# Substitutions in a nanobody directed at kynurenine formamidase

The target is kynurenine formamidase (BNA7) from Scheffersomyces stipitis.

Target sequence: MSEKIVFYGKEQLQRIRIFNYSESNDKTLIVLHGGGWRDPRNSYNDFEDMANYILEEKKATNINIIGIDYRLSPFIKHPVHLIDVLTAFRYILENYKTGQLSIVGHSVGATLLLEILNYVEIIQTGLEQLETSEPSIEELQTLFDFISKNLTFKTMYFLDGIYDVRALLEEYPSYDFFVKSAFVSTVAIEEASQLSWKQHNEAFKIAVDKYEILHSLEDELLSLNQPKLFAKYLQDRKIECSFRTGNWGEHEQVYRSQAVSEHVLQNM

Starting nanobody, numbered sequentially along the chain: EVQLVESGGGLVQPGGSLRLSCAASGFTFDEYYMTWVRQAPGKGLEWVAVINYDGEKTDYVDSVKGRFTISRDNAKKSLYLQMNSLRAEDTAVYYCATYGSWRERTWFDHRGQGTLVTVSS

Modelled complex:
């Protein structure tokens, strides 16, 4: 596996890791870490064990693996994490022949996957709460035009995710300390809570062939309430999804599970 | 094991200055964001300032902006808080802490024993 790091922006965390790449590979797996929008201990390297399993232990051919880092709170706020992820995708698609894309998002990474599905409204409403002039309207429209024309996914894997921030805080009131570091206000939290907000009636902005919801029964930080809410949300929109559970370790161990890595490999 | 030892507190007159220091051991200091929190008499904990792992980014609670400066020296495994133009309402026990993730369910995951700052004429 490679240690290659490439920057898609000026800031240290606006970077990707190329675990491997060949332009002849017709599949690419993107991996997107969590960490409550703020934990610098989480990075694209969370997925080293998954990449090692796929590339070195199983010796899978024809698959690229690329990890995305993004800027963290409290120094930036929602929706800047999502803007970074989309900017990383533009960089990847402009500079690499990816073939068919699939993506794994863990925890807040799964939150960001959900946000990608309706990124225009999520970003526009989030930026209104920030009262910022960056990115400019023109820069944002250029990014949106590129993403709308070029980004589709074969499979999205949602691993031990957060899908409804409002419901999270109702179940775990003590989590407000990290949520407050990522969102400027209660209004921003309510607008970003996709599953409980009025936006569920609109078609998704990104085409996805398969939705895979995975949740470890041993996760000590998140109950099954979050993935059940997301599964229900997809079902209400008549979108078929797979919902799987297993004994895959605690919250920061699930993406290291060989069973999870095998499932991802088999279903790309 | 994580150890954080604060020093530099004391009694100071309004308008005065103090520099707090924190010596860190038992963890890879330069891989952590660091923070100062404080607890005024009879009050809850209040976040004061945060600094990222290389010191390029800082943030402060509004009440101390322009008066307090957080800094770090990764070679010495040390965190600092320069406090200028001190006011009576800055009176508190000040704690050096690692910047906690949600998995520790608090503003910080580790903190020291604290150092008392008293601002009084």
């Amino acid at each position: 596996m490679s240690e290659k790091i490439v920057f898609y922006g000026k800031e240290q965390l606006q970077r990707i890791r190329i675990f491997n790449y060949s332009e002849s590979n017709d599949k690419t797996l993107i991996v997107l870490h969590g960490g409550g929008w703020r934990d610098p201990r989480n990075s694209y390297n969370d997925f080293e064990d998954m990449a090692n399993y796929i590339l070195e232990e199983k010796k899978a051919t024809n698959i690229n693996i690329i990890g995305i880092d993004y800027r963290l709170s409290p120094f930036i706020k929602h929706p800047v994490h999502l803007i970074d992820v989309l900017t990383a995708f533009r960089y990847i698609l402009e500079n690499y022949k990816t073939g068919q894309l699939s993506i794994v998002g863990h925890s807040v990474g799964a939150t960001l996957l959900l946000e990608i599905l309706n990124y225009v409204e999520i970003i526009q409403t989030g930026l209104e709460q920030l009262e910022t002039s960056e990115p400019s309207i023109e820069e944002l429209q250029t990014l949106f035009d590129f993403i709308s024309k070029n980004l589709t996914f074969k499979t999205m894997y949602f691993l031990d995710g957060i899908y409804d921030v409002r419901a999270l805080l109702e179940e775990y009131p003590s989590y407000d300390f990290f949520v407050k570091s990522a969102f400027v206000s209660t209004v921003a939290i309510e607008e970003a809570s996709q599953l409980s907000w009025k936006q569920h009636n609109e078609a998704f902005k990104i085409a996805v062939d398969k939705y895979e919801i995975l949740h470890s029964l041993e996760d000590e930080l998140l109950s099954l309430n979050q993935p059940k809410l997301f599964a229900k949300y997809l079902q209400d929109r008549k979108i078929e999804c797979s919902f799987r559970t297993g004994n895959w370790g605690e919250h920061e161990q699930v993406y290291r599970s060989q069973a999870v890595s095998e499932h991802v490999l088999q279903n790309m | 094991e994580v150890q954080l030892v604060e020093s530099g507190g004391g009694l100071v007159q309004p308008g005065g200055s103090l520099r707090l220091s924190c010596a860190a051991s038992g963890f890879t200091f330069d891989e952590y964001y660091m923070t100062w929190v404080r607890q005024a008499p009879g009050k809850g904990l209040e976040w004061v300032a945060v600094i990222n792992y290389d010191g390029e980014k800082t943030d402060y609670v509004d009440s101390v902006k322009g008066r307090f400066t957080i800094s770090r020296d990764n070679a010495k495994k040390s965190l600092y808080l320069q406090m200028n133009s001190l006011r009576a309402e800055d009176t508190a026990v000040y704690y050096c802490a690692t910047y906690g993730s949600w998995r520790e369910r608090t503003w910080f995951d580790h903190r020291g024993q604290g150092t008392l700052v008293t601002v009084s004429s």

All structures and binding outcomes here are in silico predictions from a model of the interface, not measurements.

## Y53Q+R103K+H110Y

The Y53Q+R103K+H110Y variant is predicted to bind better than the starting nanobody. In CDR3, Arg103 forms a salt bridge with target Asp39 but lies near the like charge of target Arg41. Lys103 instead rests against target Leu221. Relief of repulsion may outweigh the loss of that bridge and of the bonds from binder Ser101 and Glu104 to Arg41, although no substitution is isolated. Position 53 in CDR2 only grazes the target, and position 110 makes no lasting contact. This variant becomes the parent sequence.

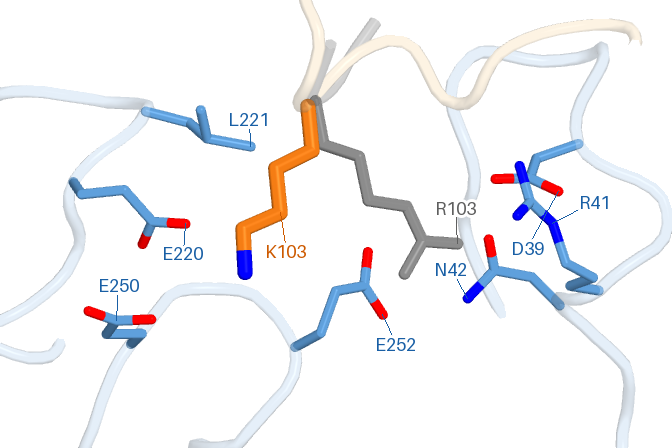
R103K near target Asp39, Arg41 and Leu221, with the old side chain gray, the new one orange and target residues blue. Here and below, any dashes link polar atoms that lie close in one sampled model; the text counts only contacts that most of the models share.

## V50Y+K57I+Y99W+D109R

With V50Y+K57I+Y99W+D109R, the parent sequence is expected to remain by far the better binder. In the parent, Val50 lies against target Pro74 and Phe75, Tyr99 hydrogen-bonds to target Arg38, and Lys57 and Asp109 pair with target Glu11 and Arg41, respectively. The variant cannot be placed reliably. Removing both salt bridges and crowding position 50 are plausible causes, but their effects cannot be separated.

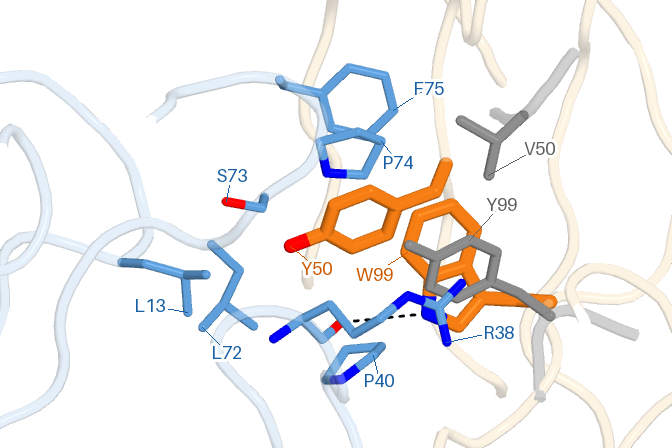
Y99W and V50Y near target Arg38, Pro40, Pro74 and Phe75.

## V50M+T106L+W107I

V50M+T106L+W107I pushes predicted binding sharply downward, and the parent stays. No dependable binding geometry emerges. Methionine may be too long for the space Val50 occupies beside target Pro74 and Phe75, while isoleucine lacks the aromatic face that Trp107 presents to target Phe177. Binder Thr106 has only marginal contacts to lose.

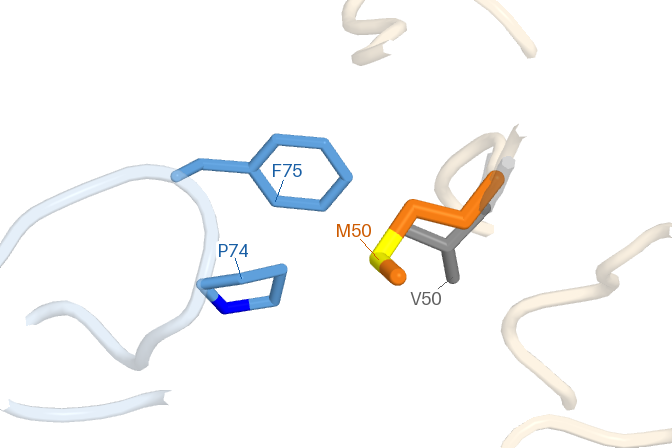
V50M beside target Pro74 and Phe75.

## E31S+Q53Y+Y99W+Y110H

Computed against the parent sequence, E31S+Q53Y+Y99W+Y110H is strongly positive for binding. Whereas Tyr99 in CDR3 engages only target Arg38, Trp99 spreads across Arg38, Pro40 and Pro74. It hydrogen-bonds to the Arg38 backbone and, through its own backbone, to target Arg41. Binder Arg105 and Trp107 also gain hydrogen bonds, to target Tyr175 and Arg38 respectively.

The other substituted positions touch the target little or not at all, so the larger indole ring is the likeliest contributor, though it is not tested alone. Its presence here suggests that the earlier setback involving Y99W arose from the accompanying substitutions. The variant becomes the parent.

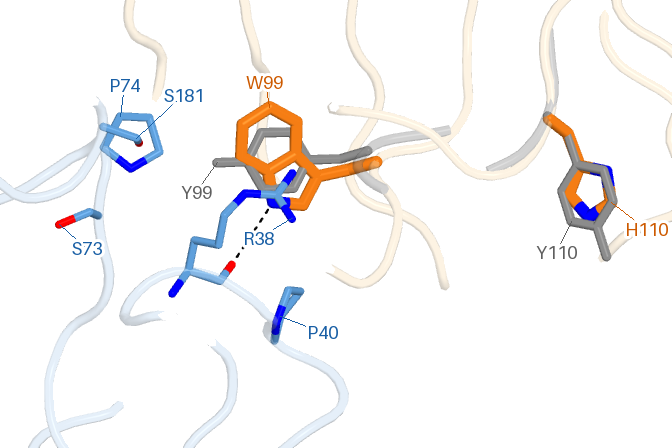
Y99W and Y110H, shown with target Arg38, Pro40 and Pro74.

## Y53L+W99Y+G100Y

The Y53L+W99Y+G100Y variant is predicted to bind far worse than the parent and is set aside. Its position on the target is uncertain. Besides surrendering the broad Trp99 contact, it replaces Gly100, whose backbone bonds to target Arg38. A bulky ring there may obstruct the close approach or loop shape that glycine allows.

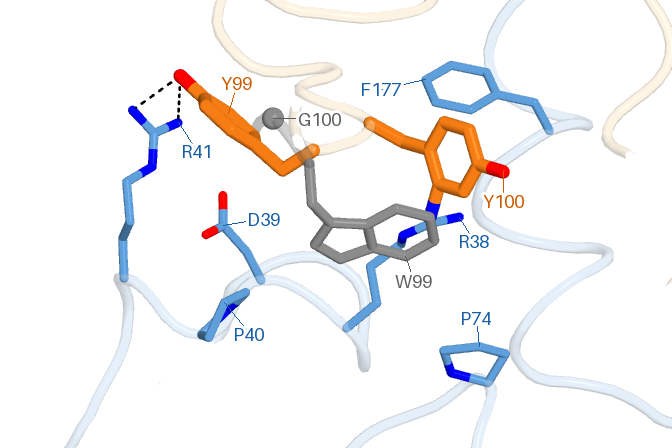
W99Y and G100Y near target Arg38, Pro40 and Pro74.

## N52K+G100Y+W102L

If N52K+G100Y+W102L is introduced, the parent sequence is expected to be much the stronger binder, so it is retained. Its Trp102 sits among target Gly35, Gly36, Tyr175, Phe178, Leu221, Leu222 and His251, a largely nonpolar pocket that leucine would probably underfill. However, the variant also replaces Gly100 and puts a charge where Asn52 meets target Phe75. With no reliable model of the complex, the cause remains open.

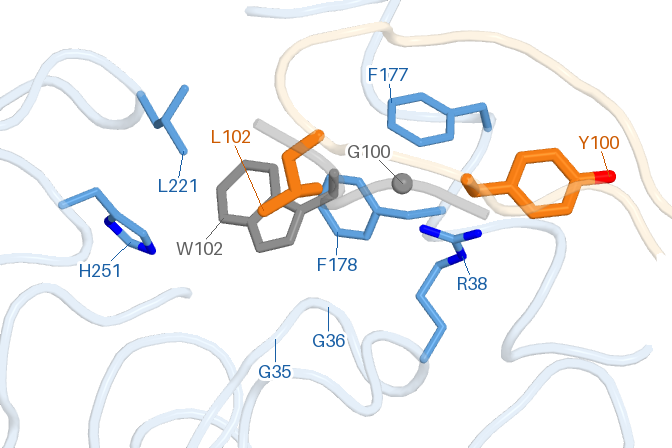
W102L and G100Y with target Arg38, Phe178, Leu221 and His251.

## T98V

T98V alone drives modelled binding steeply downward and is not kept. Neither threonine nor valine at this position, at the base of CDR3, holds a contact with the target. Elsewhere, binder Asp59 leaves target Pro74 and Phe75, and binder Trp99 leaves target Pro40, despite new contacts from binder Tyr32 and Tyr53. Exchanging a hydroxyl for a methyl group may therefore act indirectly, by altering how the loop is seated.

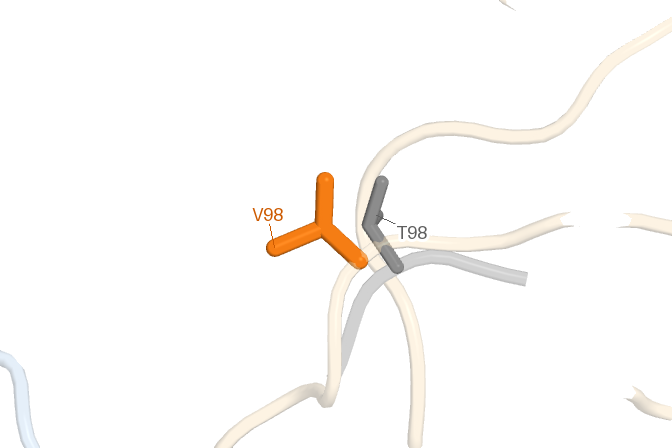
T98V, with no target residue near enough to be drawn.

## S31E+T98R+W107Y

Relative to the parent sequence, the computed outcome of S31E+T98R+W107Y is positive for binding. Glu31 in CDR1 gains a backbone hydrogen bond to target Arg41, and binder Tyr32 settles against the same residue, while binder Trp99 and Asp109 lose their bonds to it. Tyr107 preserves tryptophan's contacts with target Arg38 and Phe177, and Arg98 has no steady partner on the target. Rearrangement around Arg41 may underlie the gain, but no single substitution can be credited. All three enter the parent.

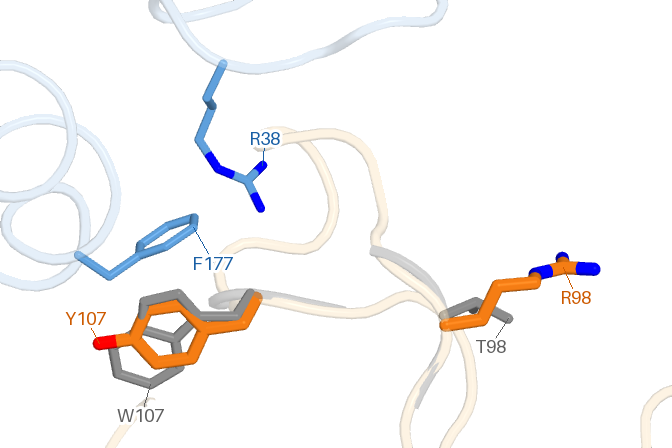
W107Y and T98R, shown with target Arg38 and Phe177.

## R105K+Y107W+H110Y

The R105K+Y107W+H110Y variant is predicted to bind about as well as the parent, which stays. Lys105 still lies against target Tyr175 but lacks arginine's hydrogen bond to the target Glu220 backbone, suggesting that this bond is dispensable here. Either aromatic residue at position 107 meets target Phe177, and position 110 remains unengaged.

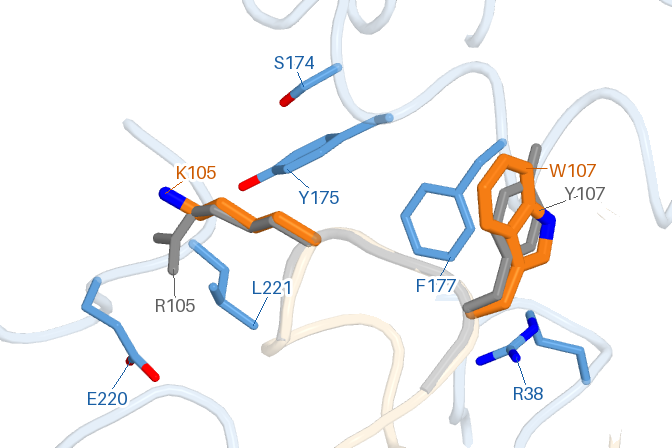
R105K and Y107W near target Tyr175, Phe177 and Glu220.

## D59Y+R105W

If D59Y+R105W is made, the parent sequence is expected to bind far better than the variant, and it is kept. Tyr59 in CDR2 touches target Pro74 and Phe75, as aspartate does. Trp105 extends from target Tyr175 to Phe178 and Leu221 but forfeits the bond to target Glu220. Meanwhile, binder Trp102 loses its contact with Tyr175, and binder Trp99 its bond to the target Arg38 backbone. The added tryptophan may compete with Trp102 for the same surface.

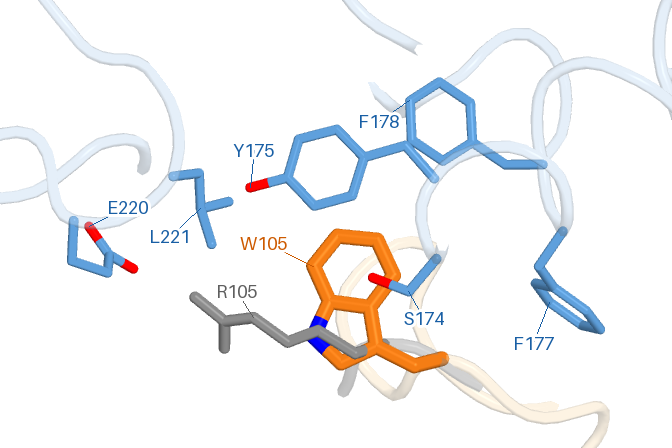
R105W near target Tyr175, Phe178, Glu220 and Leu221.

## Y53Q

Y53Q leaves predicted binding essentially where it is, and the parent is unchanged. Both side chains merely brush target Pro40, consistent with a minor role for this position. Binder Glu31 trades its backbone hydrogen bond with target Arg41 for a salt bridge.

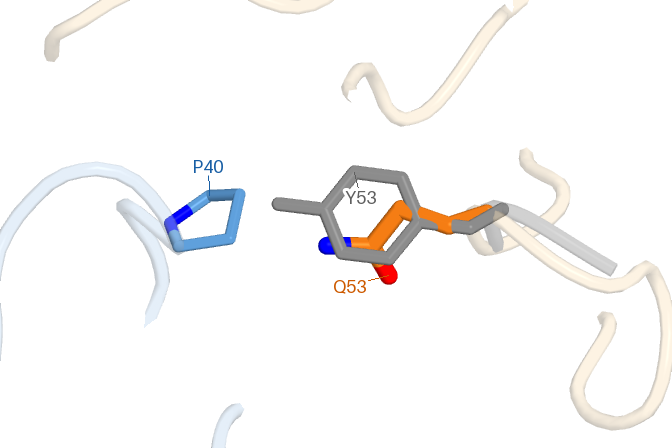
Y53Q beside target Pro40.

## Y53Q+Y107W+H110Y

Computed against the parent sequence, Y53Q+Y107W+H110Y is roughly neutral for binding and is not adopted. Gln53 still skims target Pro40, Trp107 keeps the contacts with target Arg38 and Phe177, and Tyr110 gains none. Binder Glu31 and Tyr32 disengage from target Arg41, and binder Trp102 loses its backbone bond to target Asp39, at no evident net cost.

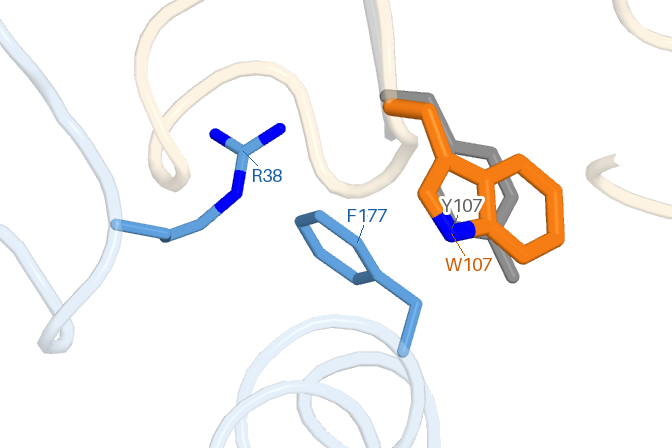
Y107W beside target Arg38 and Phe177.

## Y53Q+Y107W

The Y53Q+Y107W variant is predicted to bind slightly better than the parent and replaces it. Both positions keep their contacts, and binder Glu31 loses its backbone bond to target Arg41, so the contacts do not explain the small gain. The only difference from the preceding variant is histidine instead of tyrosine at position 110, hinting at a mild indirect preference in this background.

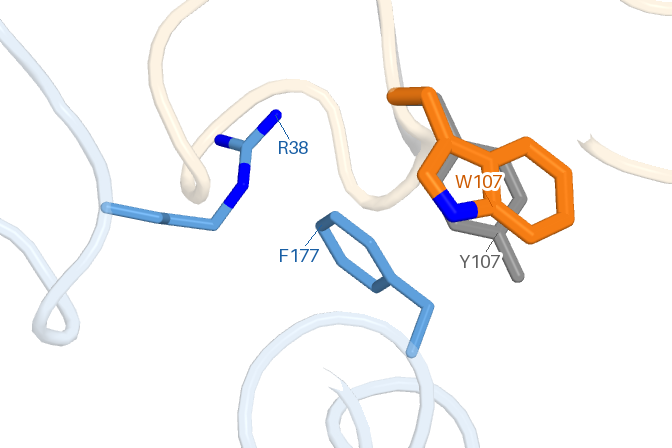
Y107W with target Arg38 and Phe177.

## Q53Y+R105K+H110P

With Q53Y+R105K+H110P, the parent sequence is expected to remain much the better binder. Arg105 lies against target Tyr175 and hydrogen-bonds to it, whereas Lys105 only grazes target Leu221. Binder Tyr53 and Lys103 gain polar contacts, but binder Asp59, Trp99 and Trp102 lose touch with target Pro74, Pro40 and Gly35, respectively. Since Tyr53 and Lys105 are tolerated in earlier variants, suspicion falls on Pro110, whose constrained backbone may distort CDR3, although it is not tested alone.

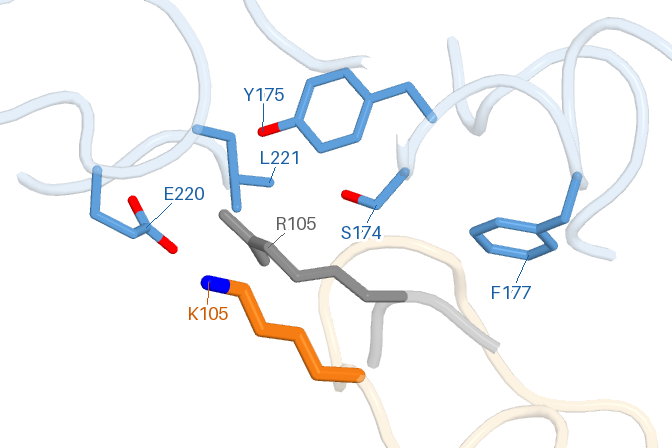
R105K near target Tyr175, Glu220 and Leu221.

## Y53Q+T98R+Y99W+R103K and the preferences of the target

The best design overall is the Y53Q+Y107W variant. It differs from the starting nanobody by Y53Q+T98R+Y99W+R103K and is predicted to bind far better, with a confidently modelled interface.

Final sequence: EVQLVESGGGLVQPGGSLRLSCAASGFTFDEYYMTWVRQAPGKGLEWVAVINQDGEKTDYVDSVKGRFTISRDNAKKSLYLQMNSLRAEDTAVYYCARWGSWKERTWFDHRGQGTLVTVSS

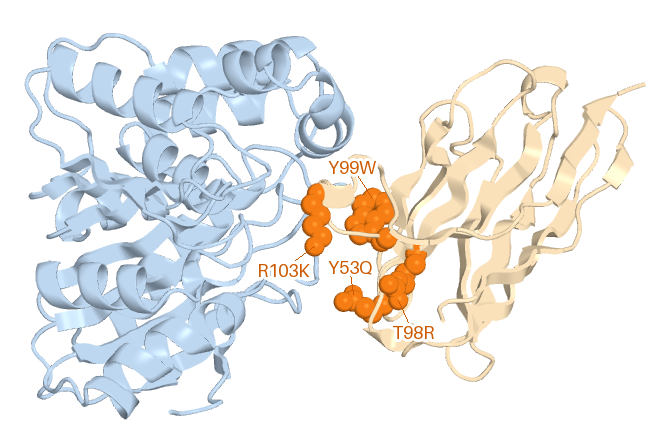
The final complex, with the target pale blue, the binder pale orange and side chains that differ from the start as orange spheres.

The predictions favor an interface carried by CDR3. Binder Trp99 covers target Arg38, Pro40 and Pro74, the small Gly100 and Ser101 hydrogen-bond to target Arg38 and Asp39, and Trp102 fills the nonpolar pocket. Lysine appears to suit position 103 beside target Leu221, arginine or sometimes lysine suits 105 beside target Tyr175, and tryptophan or tyrosine suits 107 against target Phe177. In support, binder Tyr33, Val50, Asn52 and Asp59 gather around target Phe75, while Lys57 pairs with target Glu11.

The predictions disfavor combinations that enlarge binder positions 50 or 100, put aliphatic residues at 102 or 107, remove the charge pairing at 57 and 109, or add aromatic bulk at 59 and 105, although these liabilities are inferred from grouped substitutions. The base of CDR3 matters even without direct contact: the modelled outcomes favor a polar residue over valine at 98 and argue for avoiding proline at 110.